The target is a UspA domain-containing protein from Euryarchaeota, and the sequence used here may be a single domain of it. Its binding site combines helical stretches with neighboring loops.

Target sequence: MRLFNNILVAIDGSDAGERAFLRAVEEARVWDARLHIICVVETGLFSSLPADNTVELMYGVLGREGQESLDKAKLAAAAKGVSSSTHMKQGHAGSEIVALAEQERADLIVVGSHGKSKTDRILIGSVSTFVITHSRVTTMVVRS

The starting design is a minibinder of 64 residues in three helices: SRELAAMIRFLALAMATGDIDTKLGAADIFLFLLEKRRGEAESEEEYERIKRQAERLRERVERQ

Folding the sequences together gives this model.
């Protein structure tokens, strides 16, 4: 019996995101499940800053880092016999994760306990908390 | 590199104009990206100097 058929994992290029990714690949192998890999460039982080080319350049830098992370993740999954689809989104990380899980009919969501920003430290697990409270999908929070 | 220069200018903008949460977030993002780009610094000493300056800025914001 396959418990999971469609697995969604969120990555952000951090060590915590890498651990979440590796766990999701193993679950996809065990259950012979499809894997979706999402990276979200959070656009609300800098909303208090004035409109400026520097802010736009930073979104570009973050987008390229996210795309590089997705490309590496897809190759790493393939090296373990897991085919995957990658998704680059911009917006609120928790919302984009929940929306993609619904769109792709995910039956497992895998997230890390932390993101790449220490601002999330005050709200430990803010992305995971949002996902759990706004989605009925089984969610695995991968701890360090 | 061009990206390191852009990152430094971004951090400066955030420190000049952002609220406390934005300053902290910008410093955290800067330090995350800097670690990924360790090899783009001209030397290990330059990397550590930049890192320490960003850490000091973050600490100063935290005390507010």
């Amino acid at each position: 019996m396959r418990l999971f058929n469609n697995i969604l994992v969120a990555i952000d290029g951090s060590d915590a995101g890498e651990r979440a990714f590796l766990r999701a690949v193993e679950e996809a192998r065990v259950w012979d499940a499809r894997l979706h890999i999402i990276c979200v460039v959070e656009t609300g982080l800098f909303s208090s800053l004035p409109a400026d080319n520097t802010v736009e350049l930073m979104y570009g830098v973050l987008g390229r880092e996210g795309q590089e992370s997705l490309d590496k993740a897809k190759l790493a999954a393939a090296a373990k016999g897991v085919s995957s689809s990658t998704h680059m989104k911009q917006g609120h990380a928790g919302s984009e994760i929940v929306a993609l899980a619904e769109q792709e009919r995910a039956d497992l969501i895998v997230v890390g306990s932390h993101g790449k920003s220490k601002t999330d430290r005050i709200l430990i697990g803010s992305v995971s908390t949002f996902v759990i409270t706004h989605s009925r999908v089984t969610t695995m929070v991968v701890r360090s | 590199s061009r990206e390191l220069a852009a990152m430094i200018r971004f951090l400066a903008l955030a420190m000049a104009t952002g609220d406390i949460d934005t300053k902290l977030g910008a410093a955290d993002i800067f330090l995350f990206l800097l670690e990924k780009r360790r090899g783009e610094a001209e030397s290990e000493e330059e990397y550590e100097r930049i890192k320490r300056q960003a850490e000091r800025l973050r600490e100063r914001v935290e005390r507010q």

On the target, the site includes Leu45 and Phe46, a loop from Ser48 to Asp52, a helical face from Thr54 to Lys72, and loops around Gly13 and Lys116. Every structure and outcome below is a computed prediction, with no laboratory measurement behind it. Each variant makes one or more swaps in the binder, always starting from the best design so far.

Problem: What happens with leucine in place of Ala14 and methionine in place of Phe32? Ala14, in the first helix, touches target Leu49, while Phe32, in the second, rests on target Gly13 and Lys116.

Solution: Computed binding goes down sharply, and the binder can no longer be placed reliably. Leucine may crowd the loop, or methionine may be a poor substitute for the ring, but the effects cannot be separated.

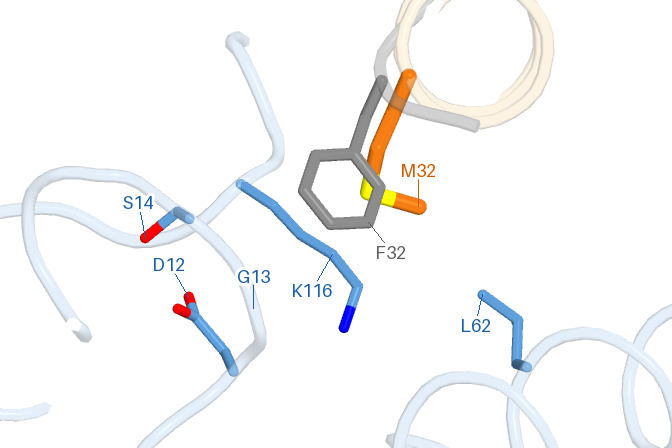
Methionine (orange) in place of Phe32 (gray), laid onto the earlier pose, with target Gly13, Leu62 and Lys116 (blue). Dashes in these pictures mark polar contacts in a single prediction; the discussion ignores those that don't recur across predictions.

Problem: Binder Ile29, in the second helix, lies against target Leu45, Phe46 and Leu62. How does glutamate in place of Ile29 fare?

Solution: It underperforms in silico, and its position on the target is uncertain. Burying a charge among these hydrophobic side chains is probably costly.

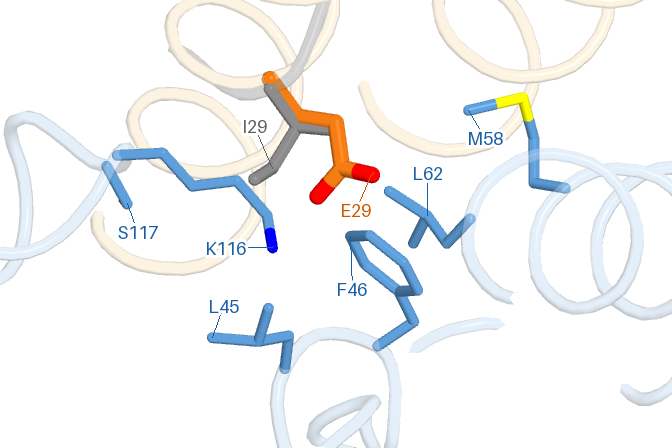
Glutamate in place of Ile29, laid onto the earlier pose, with target Leu45, Phe46 and Leu62.

Problem: Binder Thr22, early in the second helix, hydrogen-bonds to target Ser48 and touches Leu49. What does alanine in place of Thr22 do?

Solution: The modelled interface improves, making this the best design so far. Alanine only grazes the target, but binder Asp19 gains a backbone hydrogen bond to target Ser48, and binder Phe10 reaches target Val55. A small nonpolar residue may let its neighbors settle better.

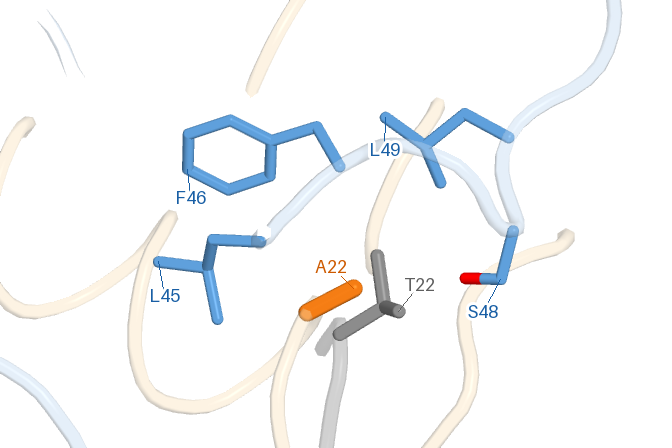
Alanine in place of Thr22, with target Leu45, Phe46, Ser48 and Leu49.

Problem: What about tyrosine in place of Phe32, whose ring now leans on target Gly13?

Solution: Computed binding is about level, so the swap is not kept. Tyrosine touches target Lys116 as well as Gly13, with no evident benefit.

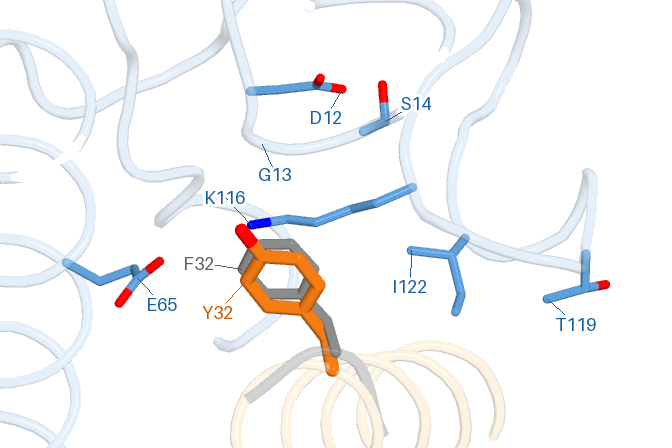
Tyrosine in place of Phe32, with target Gly13, Glu65 and Lys116.

Problem: Binder Ala22 brushes target Leu45, Phe46, Ser48 and Leu49. What follows from serine in place of Ala22?

Solution: The variant is inferior by the score. Serine hydrogen-bonds to target Ser48, but binder Asp19 loses its bond there and binder Phe10 leaves target Val55. Since threonine shows the same pattern, a hydroxyl here seems to compete with a better arrangement.

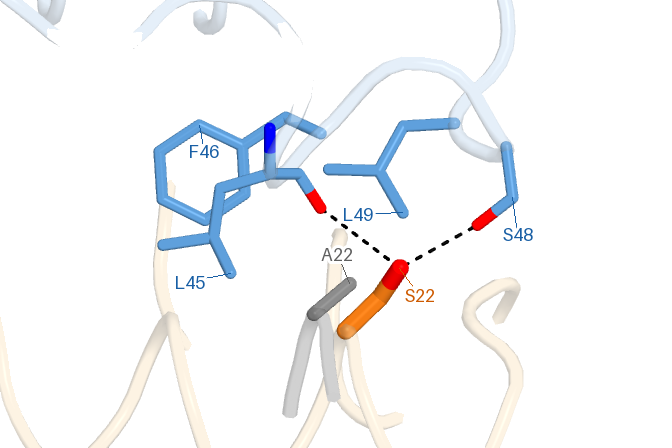
Serine in place of Ala22, with target Phe46, Ser48 and Leu49.

Problem: How does the design respond to proline in place of Phe32 and histidine in place of Arg58? Phe32 touches target Gly13, and Arg58, in the third helix, has no lasting partner.

Solution: The modelled interface deteriorates badly. Proline makes no stable contact, histidine only skims target Lys118 and Thr119, and binder Ile29 loses target Phe46 and Leu62. Proline, which lacks a backbone amide hydrogen, may distort the second helix, though it is not tested alone.

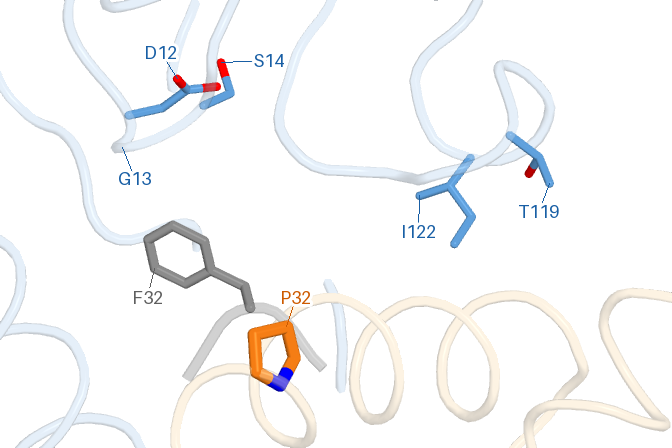
Proline in place of Phe32, with target Asp12, Gly13 and Ser14.

Problem: What comes of tyrosine in place of both Thr17 and Phe32, leucine in place of Ile50, and glutamate in place of Arg60? Thr17, in the first helix, touches target Pro50, and Phe32 touches target Gly13. The other two, in the third helix, have no regular contact with the target.

Solution: This variant outperforms in silico, and all four swaps are carried forward. Tyr17 keeps target Pro50, and Tyr32 adds target Lys116. Binder Ala22 and Ala26 settle on target Phe46, and binder Arg9 hydrogen-bonds to target Thr54, although some loop contacts are lost. No single swap can take the credit, and Tyr32 alone made little difference.

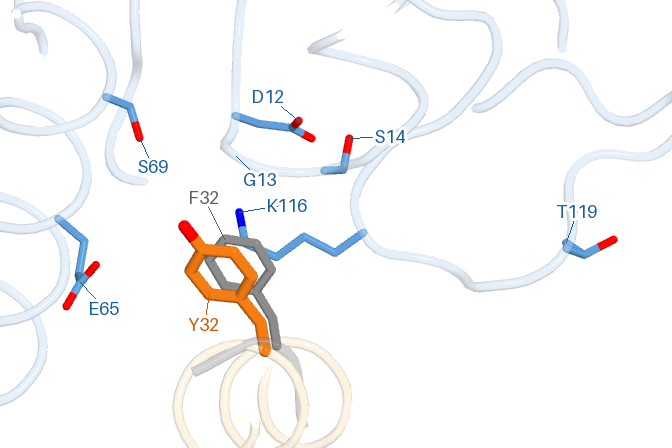
Tyrosine in place of Phe32, with target Gly13, Ser69 and Lys116.

Problem: Binder Glu3 pairs with target Arg64, and binder Arg9 with target Asp52 and Thr54. Binder Phe10 covers target Phe46, Val55 and Met58, while binder Leu33 meets target Val61, Leu62 and Glu65. What happens with methionine in place of Glu3, phenylalanine in place of Arg9, leucine in place of Phe10 and isoleucine in place of Leu33?

Solution: The set is computed to be strongly unfavorable, and no dependable pose emerges. Removing salt bridges along with a central aromatic ring probably takes away too much at once.

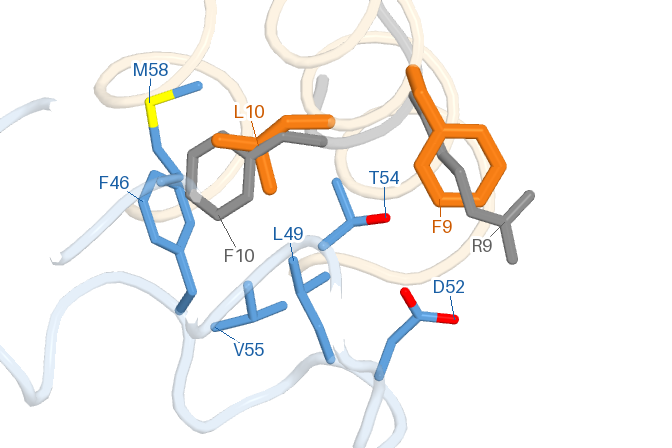
Leucine in place of Phe10 and phenylalanine in place of Arg9, with target Phe46, Asp52, Thr54 and Met58.

Problem: Binder Ile29 touches target Phe46 and Leu62, and binder Arg37, further along that helix, forms a salt bridge with target Glu65. What do leucine in place of Ile29 and methionine in place of Arg37 do?

Solution: Computed binding goes down. Leucine trades target Phe46 for Met58, and methionine finds no stable partner. The altered branching, the missing salt bridge or both could be responsible.

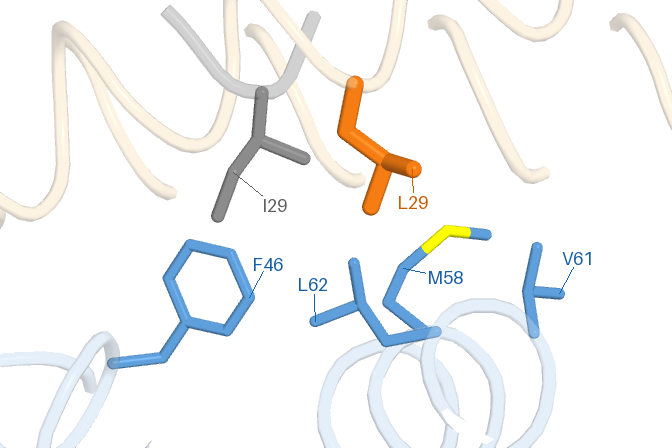
Leucine in place of Ile29, with target Phe46, Met58 and Leu62.

Problem: How do arginine in place of Tyr32 and asparagine in place of Lys36 fare? Tyr32 lies on target Gly13 and Lys116, and Lys36, a turn away, just reaches target Glu65.

Solution: The variant is roughly equal by the score and is set aside. Arg32 forms a salt bridge with target Glu65 but sits near the positive target Lys116, so attraction and repulsion may cancel. Asn36 remains peripheral.

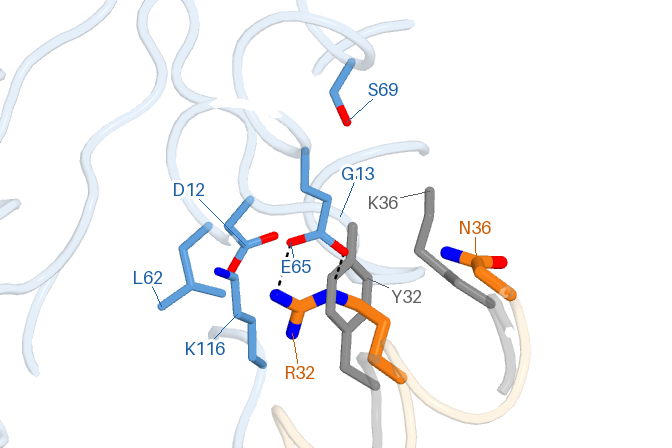
Arginine in place of Tyr32 and asparagine in place of Lys36, with target Gly13, Glu65 and Lys116.

Problem: Binder Ala6, in the first helix, grazes target Thr54 and Met58, and binder Gly25, in the second, grazes target Leu45 and Phe46. What about lysine in place of Ala6 and leucine in place of Gly25?

Solution: The pair underperforms heavily in silico. Lysine reaches target Leu57 and leucine presses on target Leu45 and Phe46, while binder Tyr32 loses target Lys116. These contacts do not readily explain so large a drop; bulk at position 25 or charge at position 6 may be the cause.

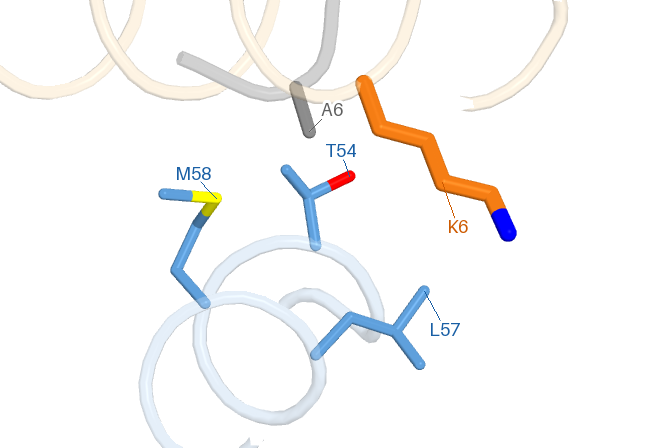
Lysine in place of Ala6, with target Thr54, Leu57 and Met58.

Problem: What follows from leucine in place of Ala6 and lysine in place of Ala16? Ala6 lightly touches target Thr54 and Met58, while Ala16, later in the same helix, has no lasting contact.

Solution: Computed binding goes up, and both swaps join the best design so far. Leu6 nestles against target Thr54, Leu57 and Met58, and binder Phe10 and Ala14 regain target Leu49. Lys16 finds no partner, so added hydrophobic packing is a plausible reason, though the swaps arrive together.

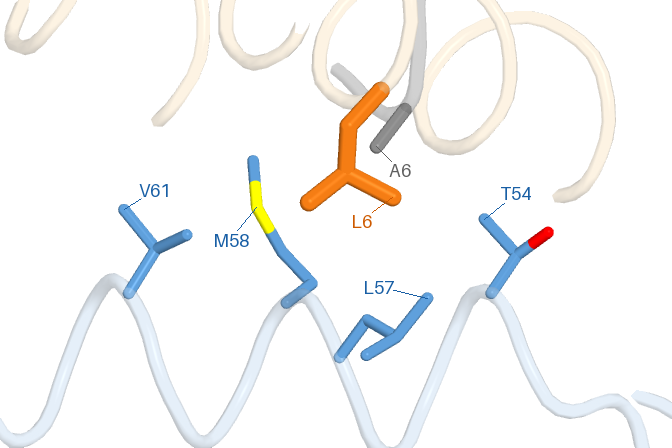
Leucine in place of Ala6, with target Thr54, Leu57 and Met58.

Problem: Binder Phe10 now spans target Phe46, Leu49, Thr54, Val55 and Met58, and binder Ile29 holds target Phe46 and Leu62. Binder Arg9 skims target Thr54, and binder Arg58 hydrogen-bonds to target Ser117. What happens with asparagine in place of Arg9, tyrosine in place of Phe10, methionine in place of Ile29 and serine in place of Arg58?

Solution: By the score, this variant is far inferior. Tyr10 loses target Val55, Met29 loses target Phe46, and Ser58 loses target Ser117, while Asn9 stays marginal. The hydrophobic center appears to loosen, but the blame cannot be divided.

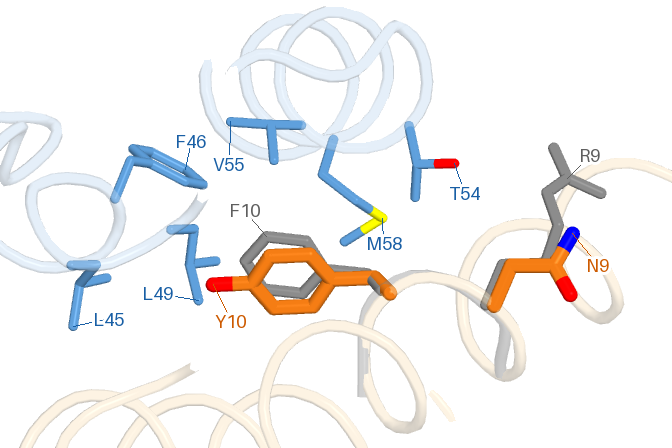
Tyrosine in place of Phe10 and asparagine in place of Arg9, with target Phe46, Thr54, Val55 and Met58.

Problem: Binder Leu6 contacts target Thr54, Leu57 and Met58. How does glutamine in place of Leu6 compare?

Solution: The swap is computed to be unfavorable. Glutamine keeps only target Leu57. This lone change shows that leucine matters here, probably because its branched, nonpolar side chain fits the patch.

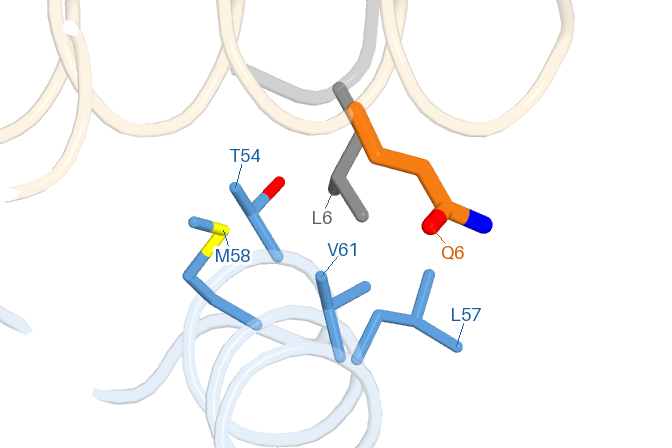
Glutamine in place of Leu6, with target Thr54, Leu57 and Met58.

Problem: Binder Met7, in the first helix, rests on target Met58, and binder Asp19, in the following loop, again has its backbone hydrogen bond to target Ser48. What do aspartate in place of Met7 and leucine in place of Asp19 do?

Solution: Computed binding goes down steeply, leaving no trustworthy pose. A charge beside target Met58 may be costly, and leucine could reshape the binder's loop.

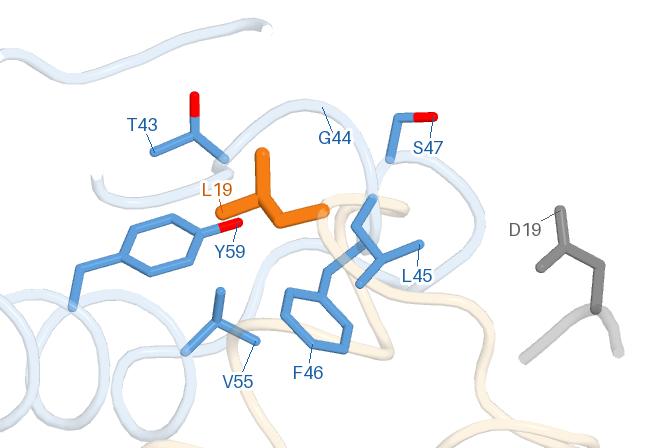
Leucine in place of Asp19, laid onto the earlier pose, with target Leu45, Phe46 and Ser47.

Problem: What comes of histidine in place of Leu6 and leucine in place of Arg58? Leu6 sits on target Thr54, Leu57 and Met58, and Arg58 bonds to target Ser117.

Solution: The modelled interface deteriorates greatly. Histidine retains only target Leu57, the bond to target Ser117 disappears, and binder Ala22 slips off target Phe46. Both swaps may contribute.

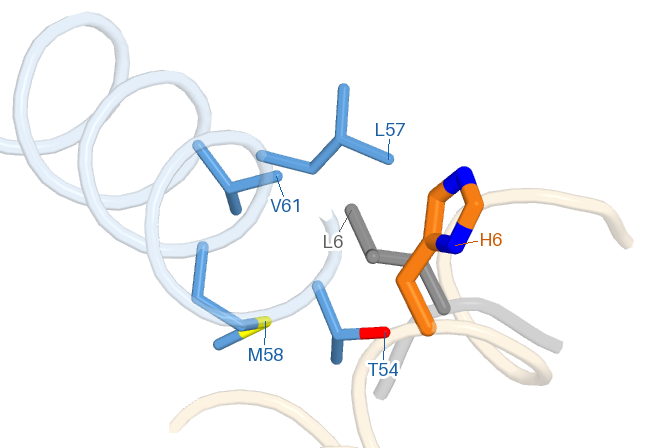
Histidine in place of Leu6, with target Thr54, Leu57 and Met58.

Problem: Binder Ala14 touches target Leu49. How does arginine in place of Ala14 fare?

Solution: It underperforms in silico. Arginine keeps that contact and hydrogen-bonds to the backbone of target Leu45 and Ser47, but binder Phe10 loses target Val55 and binder Asp19 loses target Ser48. A large side chain here seems to displace more useful contacts, which would also fit the earlier leucine variant.

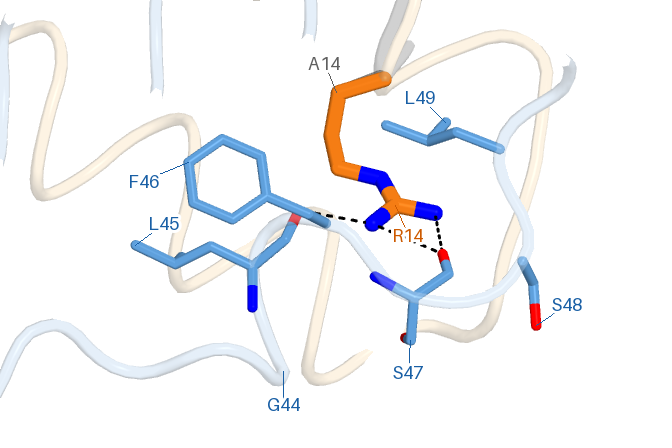
Arginine in place of Ala14, with target Leu45, Ser47, Ser48 and Leu49.

The overall best design carries Leu6, Lys16, Tyr17, Ala22, Tyr32, Leu50 and Glu60. It is far superior to the start by the score, and its interface is predicted with confidence.

Final sequence: SRELALMIRFLALAMKYGDIDAKLGAADIFLYLLEKRRGEAESEEEYERLKRQAERLREEVERQ

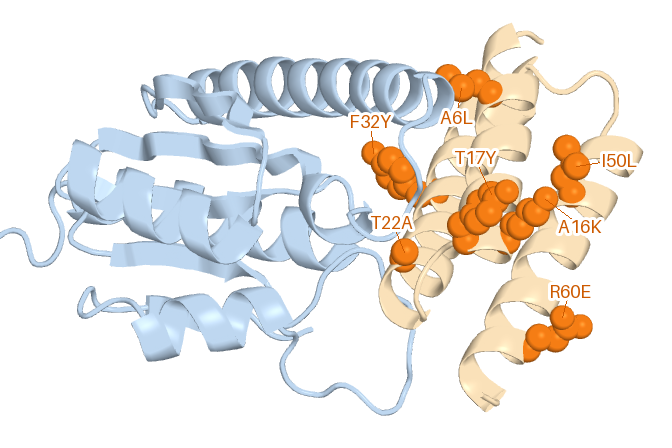
The final complex, with the target pale blue, the binder pale orange and the side chains that differ from the start as orange spheres.

The predictions favor a binder that covers the target's hydrophobic surface with well-fitted nonpolar side chains. Binder Leu6 suits the patch around target Leu57, and binder Ile29 suits target Phe46 and Leu62. Binder Phe10 and Met7 complete this center around target Met58, although they are only changed alongside other residues. Beside the target's Ser48 and Leu49, alanine is favored at binder positions 14 and 22, apparently leaving room for the backbone bond from binder Asp19.

Around the edge, the model pairs binder Glu3, Arg37 and Arg58 with target Arg64, Glu65 and Ser117, respectively, and binder position 32 accepts phenylalanine, tyrosine or, alongside Asn36, arginine. The predictions argue against polar or charged residues in the hydrophobic center, a hydroxyl at position 22 and bulk at position 14, and less certainly against bulk at position 25 or proline in the second helix. They give little reason to add a hydrogen bond at the expense of the packing around it.